The binder covers a mostly helical face of an anti-sigma factor antagonist from Planctomycetota. Leucines, valines and a phenylalanine make much of this surface hydrophobic, while serines and charged side chains offer polar contacts. The binder is a nanobody, with three binding loops (CDR1 to CDR3) on a supporting framework.

Target sequence: MSGLQCQVRRHDKGFVARLAGTFGSAEAGTLDQELVPALGAAPGRVILDLSGLEMLGSAGVGAMLKLRRKVDEAGGKLVLADVPENIMKILEFSELHRVFTTAMSVDSAMHD

Starting nanobody: EVQLVESGGGLVQAGGSLRLSCVASGITIEDSLLAWYRQPPGNERDWVATILDDDEFYADSVKGRFTVSRDNAKNTLYLQMNSLEPEDTATYYCWDFEYDIWGQGTLVTVSS

Predicted starting complex, target first:
Amino acid sequence: MSGLQCQVRRHDKGFVARLAGTFGSAEAGTLDQELVPALGAAPGRVILDLSGLEMLGSAGVGAMLKLRRKVDEAGGKLVLADVPENIMKILEFSELHRVFTTAMSVDSAMHD
Amino acid sequence: EVQLVESGGGLVQAGGSLRLSCVASGITIEDSLLAWYRQPPGNERDWVATILDDDEFYADSVKGRFTVSRDNAKNTLYLQMNSLEPEDTATYYCWDFEYDIWGQGTLVTVSS
Repeated sequence: MSGLQCQVRRHDKGFVARLAGTFGSAEAGTLDQELVPALGAAPGRVILDLSGLEMLGSAGVGAMLKLRRKVDEAGGKLVLADVPENIMKILEFSELHRVFTTAMSVDSAMHD
Repeated sequence: EVQLVESGGGLVQAGGSLRLSCVASGITIEDSLLAWYRQPPGNERDWVATILDDDEFYADSVKGRFTVSRDNAKNTLYLQMNSLEPEDTATYYCWDFEYDIWGQGTLVTVSS
């Protein structure tokens, strides 16, 4: 019934999680359930591939901020990659585009 | 029926303080992404502050002087404005991201 799919894969500098669908109240726990357990104690670079994300609500923003805090506290870095225009406008309107680190693509987010 | 109503504006001397309130009705503001904006005379609305859960974000021009907060029991968003300057003169609006609604605004005039 969840409207958010979260596909996690390991890469040499950390993790990539591809998010697709809707990220609202019903999906608020998805990152804690499907991504956070995979990260371990030293997650490194955690990249959220947002290319398939269709909708982002307050609960989704909150979940991403909590993930950012967890990753930062573990010495890693959260990067939002491939952010669709409609989602980027949401972040810009709330001025959260200045809070999140963004990248044009997953490949560029991996680049050190 | 769904409304945000700002209050607390008025005329204040430079260096003074004001506390703005935004009371919500028809919706619950707990867990919502909420923001304050301001519109200086003859200009566009500028972002002031955002609150979501325990996270607070501020425009550079107000950092250290303004504090956003909420009281979920009163269903009310606040903006504490200290060390006011003439440049802070504007109509202040609250905004709820989830419902994409604005209040009517409350005018703050800071005289030198």

All structures and outcomes here are computed, and none was measured in a lab. Residues are numbered sequentially along each chain, not by an antibody scheme. Mutations are always in the nanobody, and each design is compared with the best so far, called the working design.

## Design 1: Phe57Ala and Phe97Trp

Problem: Phe57 in CDR2 rests on target Leu65, Leu96 and Val99, and Phe97 in CDR3 on target Leu56, Gly57, Ser58 and Ile90. What if the first ring goes and the second grows?

Solution: This design is expected to be a much weaker binder, with no reliable placement on the target. Uncovering the hydrophobic patch beneath Phe57 is a plausible cause, though the tryptophan may contribute.

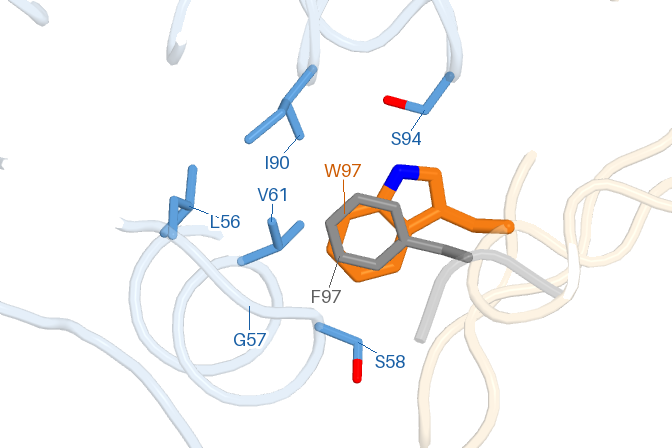
Phe97Trp near target Ser58 and Ile90, with the old side chain gray, the new one orange and target residues blue. Each close-up shows one of several predicted models, with close polar atoms joined by dashes; the text counts only contacts that most of the models share.

## Design 2: Leu33Tyr and Phe97Thr

Problem: Leu33 in CDR1 touches target Val61 and Ser94, and its backbone hydrogen-bonds to Ser58. How does tyrosine fare here, with threonine replacing the Phe97 ring beside target Ile90?

Solution: A weaker binder is expected. Its position is too uncertain to read contacts from, but tyrosine may be too bulky for the leucine's space.

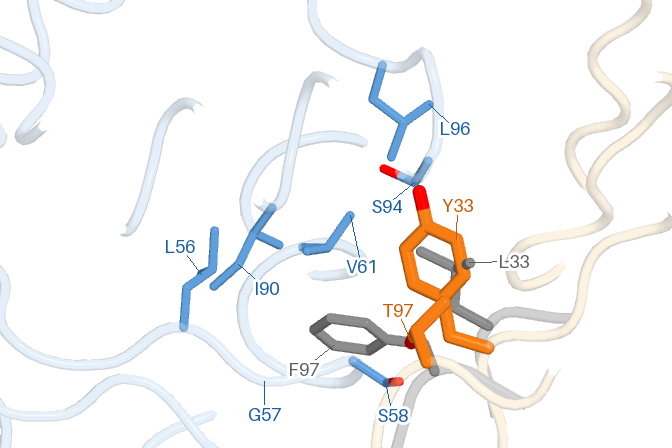
Leu33Tyr and Phe97Thr, laid onto the earlier pose, near target Ser58, Val61 and Ile90.

## Design 3: Asp55Phe

Problem: Asp55 in CDR2 touches target Leu65 and forms a salt bridge with Arg69. What happens when a ring replaces the charge?

Solution: The result is expected to be a much stronger binder and becomes the working design. Phe55 lies against target Leu65, Lys66 and Arg69, while binder Asp53 and Asp54 gain salt bridges to Lys66 and Arg69, respectively. Lysine and arginine have long hydrocarbon stems, so the ring probably covers these while its neighbors pair with the charged tips.

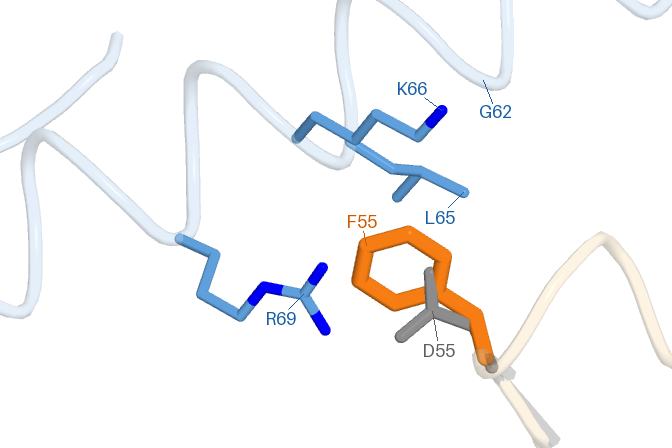
Asp55Phe beside target Leu65, Lys66 and Arg69.

## Design 4: Phe57Tyr and Glu98Leu

Problem: Phe57 sits on target Leu65, Leu96 and Val99, and Glu98 in CDR3 hydrogen-bonds to target Ser58. What if the first gains a hydroxyl and the second turns hydrophobic?

Solution: The pair is expected to make a much weaker binder, and no dependable pose emerges. Either could be responsible: leucine's side chain cannot hydrogen-bond, and a hydroxyl is costly to bury.

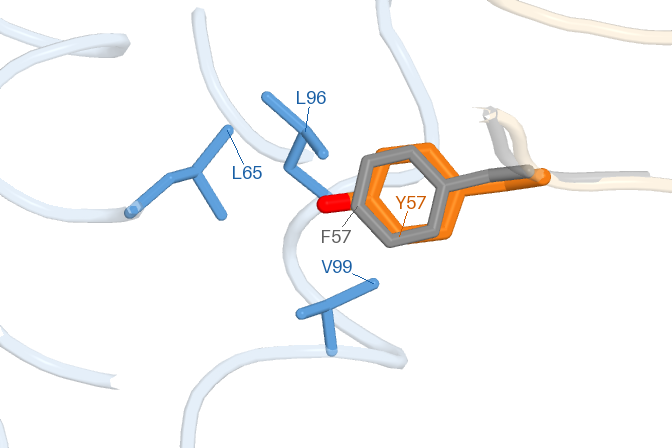
Phe57Tyr with target Leu65, Leu96 and Val99.

## Design 5: Thr50Gln and Phe55Ile

Problem: Thr50 in CDR2 hydrogen-bonds to the backbone of target Ser94, and Phe55 covers target Leu65, Lys66 and Arg69. How do a longer glutamine and a branched isoleucine compare?

Solution: This is expected to be a much weaker binder. The complex is uncertain, but glutamine may overshoot the backbone partner, and isoleucine may cover less than the ring.

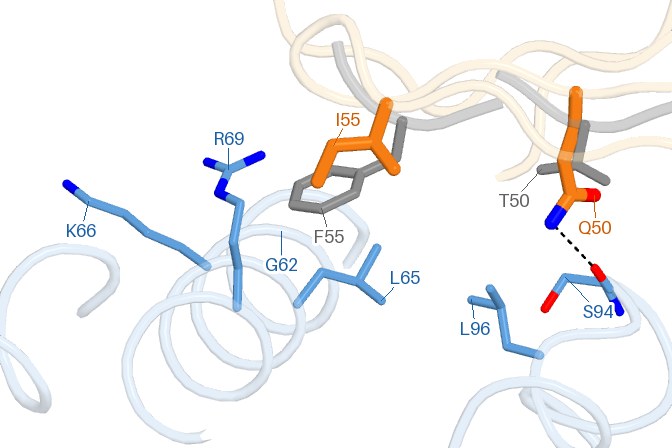
Thr50Gln and Phe55Ile near target Leu65, Arg69 and Ser94.

## Design 6: Phe55Tyr

Problem: What does a single added hydroxyl do to the Phe55 ring lying on target Leu65, Lys66 and Arg69?

Solution: A much weaker binder is expected. Tyr55 keeps Leu65 and Arg69 and hydrogen-bonds to the Lys66 backbone, but binder Asp53 loses its salt bridge and binder Leu52 leaves target Gly62. Accommodating the hydroxyl seems to disturb the rest of the loop.

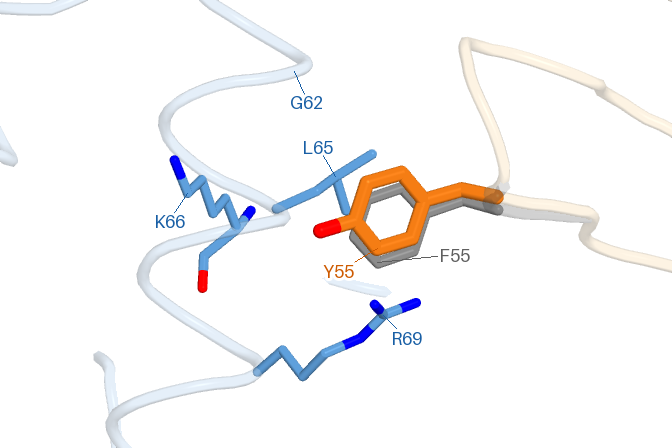
Phe55Tyr with target Gly62, Leu65, Lys66 and Arg69.

## Design 7: Glu98Asp

Problem: Glu98 hydrogen-bonds to both the backbone and side chain of target Ser58. What if the acid is one carbon shorter?

Solution: This design is expected to be a stronger binder, and Asp98 is carried forward. It keeps both bonds and also nestles against Ser58. The snugger, less flexible fit may outweigh the contacts that binder Leu33 loses with target Ser58 and Ser94, and the lost Thr50 hydrogen bond.

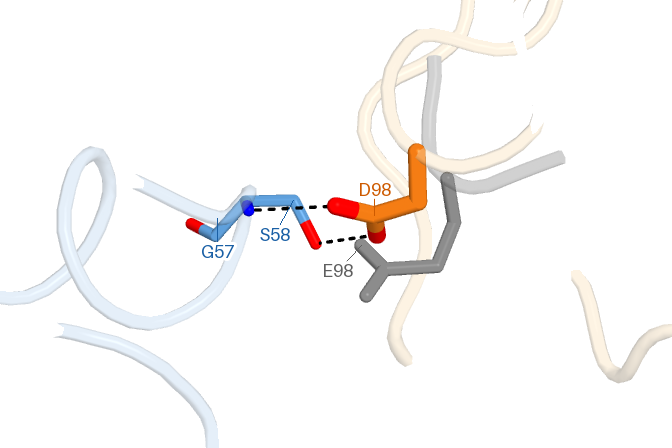
Glu98Asp beside target Gly57 and Ser58.

## Design 8: Ser32Tyr and Phe97Ile

Problem: Ser32 in CDR1 only grazes target Ser58, while Phe97 meets target Gly57, Ser58, Ile90 and Ser94. What comes of adding one ring and removing the other?

Solution: The expectation is a weaker binder. Tyr32 stays marginal and Ile97 keeps only Ser58 and Ile90, although binder Leu33 and Thr50 regain their lost contacts. These mixed changes offer no clear explanation.

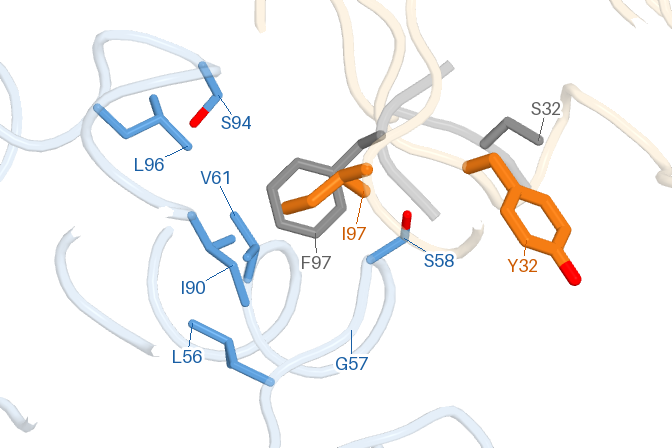
Ser32Tyr and Phe97Ile near target Ser58, Ile90 and Ser94.

## Design 9: Leu52Tyr and Phe55Trp

Problem: Leu52 touches target Val61 and Gly62, and Phe55 covers target Leu65, Lys66 and Arg69. How does this helix take to larger residues at both positions?

Solution: The design is expected to be a weaker binder. Tyr52 trades Val61 for Ser58, hydrogen-bonding to its backbone, and Trp55 keeps the same partners. Binder Asp53 loses its salt bridge, suggesting that the bulk shifts CDR2.

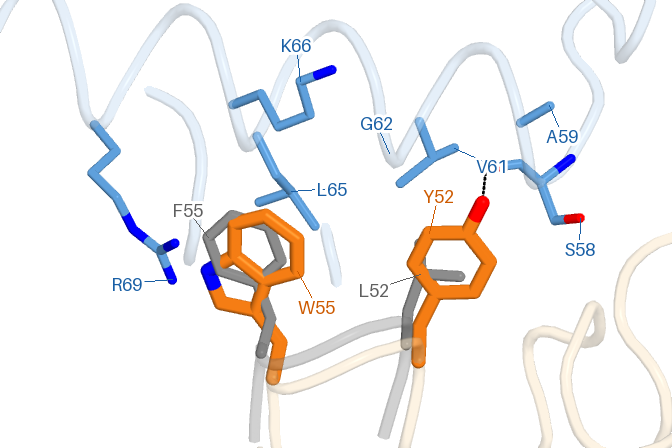
Leu52Tyr and Phe55Trp along target Ser58, Gly62, Leu65 and Lys66.

## Design 10: Asp53Phe and Asp100Trp

Problem: Asp53 pairs with target Lys66, and Asp100 in CDR3 hardly reaches target Phe93. What if both acids become aromatic?

Solution: A stronger binder is expected, and both mutations join the working design. Phe53 rests on target Gly62 and Lys66, and Trp100 on Ile90 and Phe93. The added nonpolar burial probably repays the lost salt bridge, though neither mutation can be credited alone.

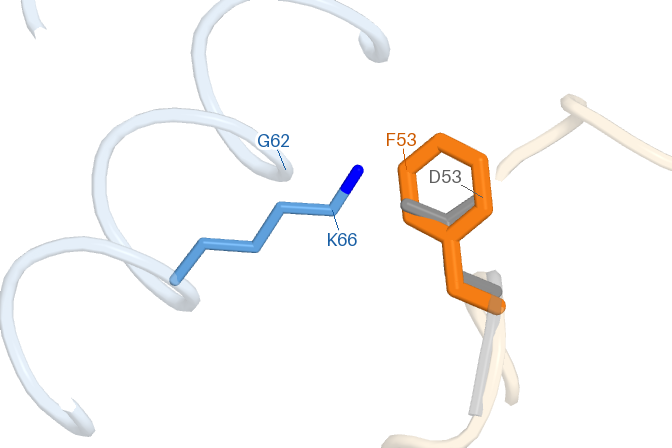
Asp53Phe with target Gly62 and Lys66.

## Design 11: Leu52Ile and Asp54Lys

Problem: Leu52 lies on target Val61 and Gly62, and Asp54 pairs with target Arg69. What follows from reshaping one and reversing the other's charge?

Solution: This is expected to be a weaker binder. Ile52 keeps its partners and adds target Ser58, but Lys54 finds no lasting contact. Replacing a salt bridge with like charges is the likelier cost.

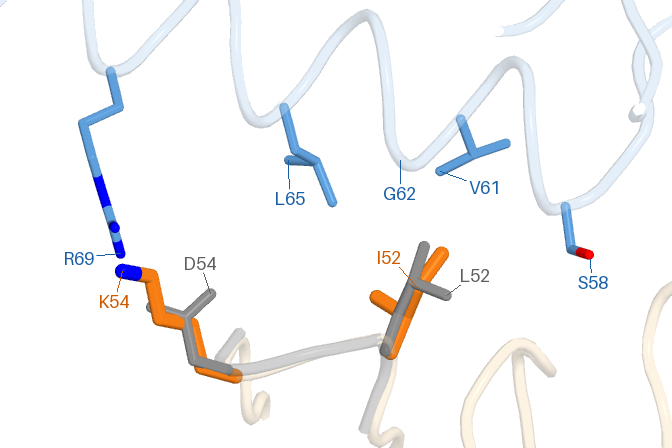
Leu52Ile and Asp54Lys near target Val61, Gly62 and Arg69.

## Design 12: Phe55Asp and Trp100Asn

Problem: Phe55 covers target Leu65, Lys66 and Arg69, and Trp100 covers target Ile90 and Phe93. How do small polar residues do in their place?

Solution: They are expected to give a weaker binder. Asp55 touches Leu65 and takes over the Arg69 salt bridge from binder Asp54, while Asn100 merely brushes Phe93. Reduced hydrophobic coverage at both sites probably accounts for it.

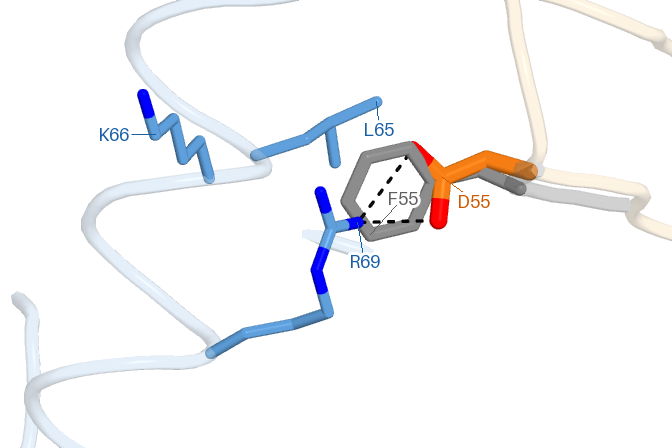
Phe55Asp beside target Leu65, Lys66 and Arg69.

## Design 13: Phe53Leu and Phe97Ala

Problem: Phe53 touches target Gly62 and Lys66, and Phe97 now meets target Gly57, Ser58, Val61, Ile90 and Ser94. What happens without these two rings?

Solution: The result is expected to be a stronger binder, and both mutations are kept. Leu53 touches only Gly62, and Ala97 has no consistent partner. However, binder Leu33 regains its backbone hydrogen bond to Ser58 and settles against Ser58 and Ser94, perhaps because removing the nearby ring gives it room.

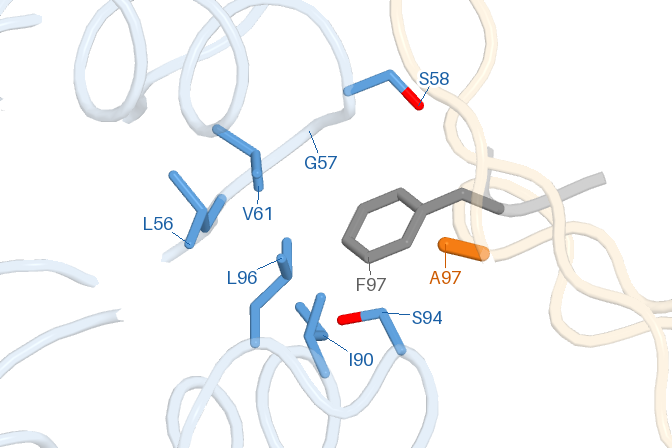
Phe97Ala near target Ser58, Val61, Ile90 and Ser94.

## Design 14: Leu53Trp

Problem: Leu53 contacts only target Gly62. What does a much larger side chain do here?

Solution: It is expected to be about as strong a binder, so the working design keeps leucine. Trp53 adds contact with target Lys66, which suggests that this position has room to spare but little more to offer.

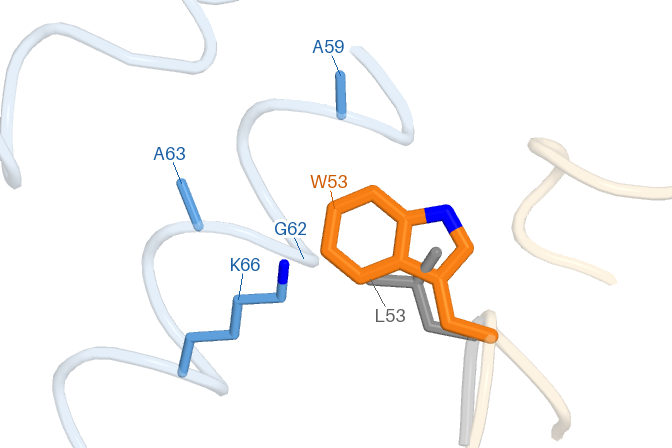
Leu53Trp with target Gly62 and Lys66.

## Design 15: Thr50Ile and Trp100Phe

Problem: Thr50 touches target Ser94 and bonds to its backbone, while Trp100 now spans target Lys89, Ile90 and Phe93. What if the hydroxyl goes and the ring shrinks?

Solution: A weaker binder is expected. Ile50 touches target Leu96 in place of Ser94, and Phe100 reaches only Phe93. The missing hydrogen bond and the smaller footprint could both matter.

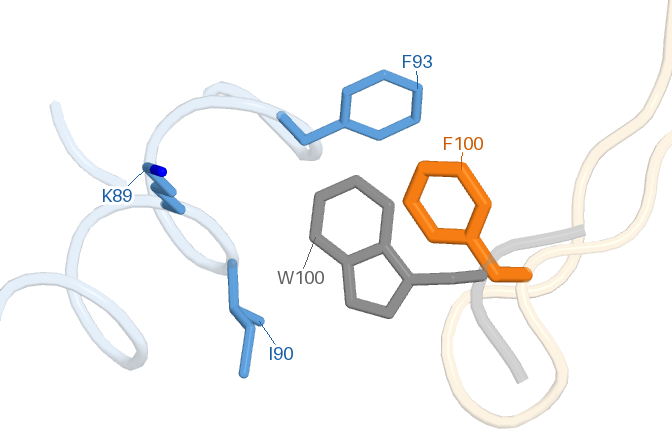
Trp100Phe beside target Lys89, Ile90 and Phe93.

## Design 16: Asp31Leu and Trp95Phe

Problem: Asp31 in CDR1 skims target Ser58, and Trp95 in CDR3 presses on target Phe93 and Ser94. How do leucine and a smaller ring compare?

Solution: This design is expected to be a weaker binder. Leu31 remains peripheral, and Phe95 keeps Phe93 but loses Ser94. That points tentatively to looser packing around the smaller ring.

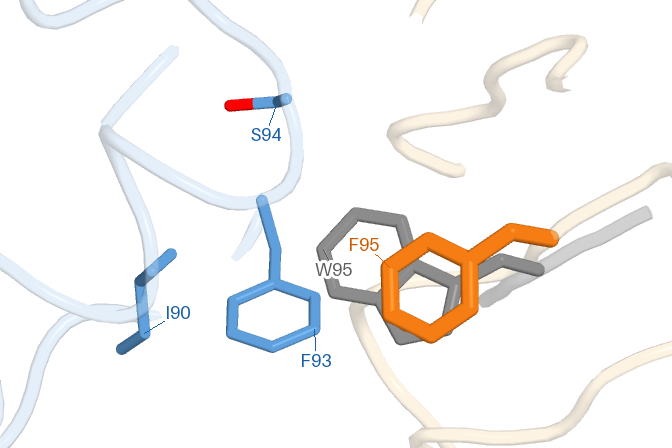
Trp95Phe with target Ile90, Phe93 and Ser94.

## Design 17: Asp31Thr and Leu33Phe

Problem: Asp31 scarcely meets target Ser58, whereas Leu33 sits among target Ser58, Val61, Ser94 and Leu96. What do threonine and phenylalanine bring?

Solution: They are expected to make a much weaker binder. Thr31 stays marginal, and Phe33 has the same neighbors but lacks the backbone hydrogen bond to Ser58. Binder Thr50 also loses its packing against Ser94, so the ring may be wedging the surfaces apart.

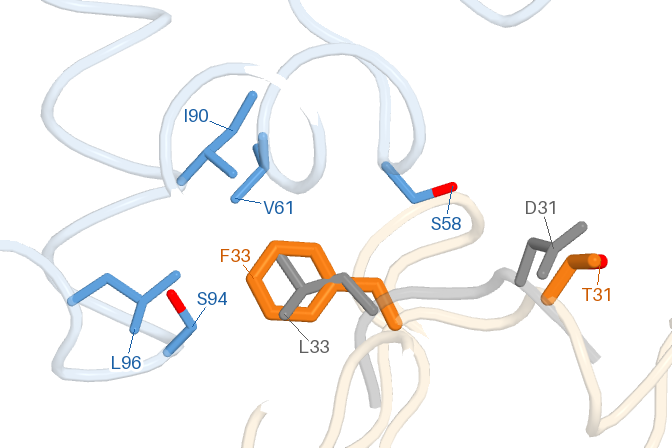
Asp31Thr and Leu33Phe near target Ser58, Val61, Ser94 and Leu96.

## The final design

Design 13 is the best overall and is expected to be a much stronger binder than the starting nanobody. Relative to that start, it carries Asp53Leu, Asp55Phe, Phe97Ala, Glu98Asp and Asp100Trp.

Final sequence: EVQLVESGGGLVQAGGSLRLSCVASGITIEDSLLAWYRQPPGNERDWVATILLDFEFYADSVKGRFTVSRDNAKNTLYLQMNSLEPEDTATYYCWDADYWIWGQGTLVTVSS

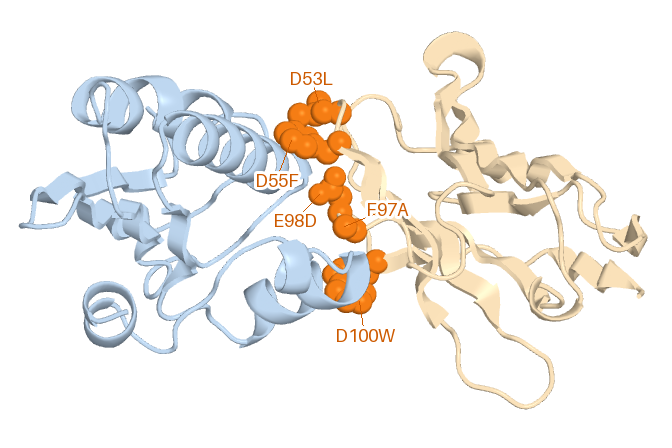
The final complex, with the target pale blue, the binder pale orange and side chains that differ from the start as orange spheres.

## What this target wants

Along the helix bearing target Leu65, Lys66 and Arg69, the predictions favor hydrophobic cover with an acid alongside. Binder Phe55 supplies the cover, Asp54 pairs with target Arg69, and binder Leu52 and Phe57 occupy the neighboring nonpolar surface. Binder position 53 accepts leucine or tryptophan about equally.

Around target Phe93, they favor large aromatics at binder positions 95 and 100, both tryptophan. Framework Tyr37, Trp47 and Trp102 also contact this region but are untested. Between the helices, they favor compact binder residues: Leu33 and Asp98 hydrogen-bonding to target Ser58, Thr50 bonding to the backbone of target Ser94, and a small Ala97.

The predictions argue against tyrosine at binder position 55. Less certainly, since the evidence comes from paired mutations, they also disfavor rings at 33, a positive charge at 54, and replacing Thr50 or Phe57. An added contact is best judged together with what it costs the neighboring residues.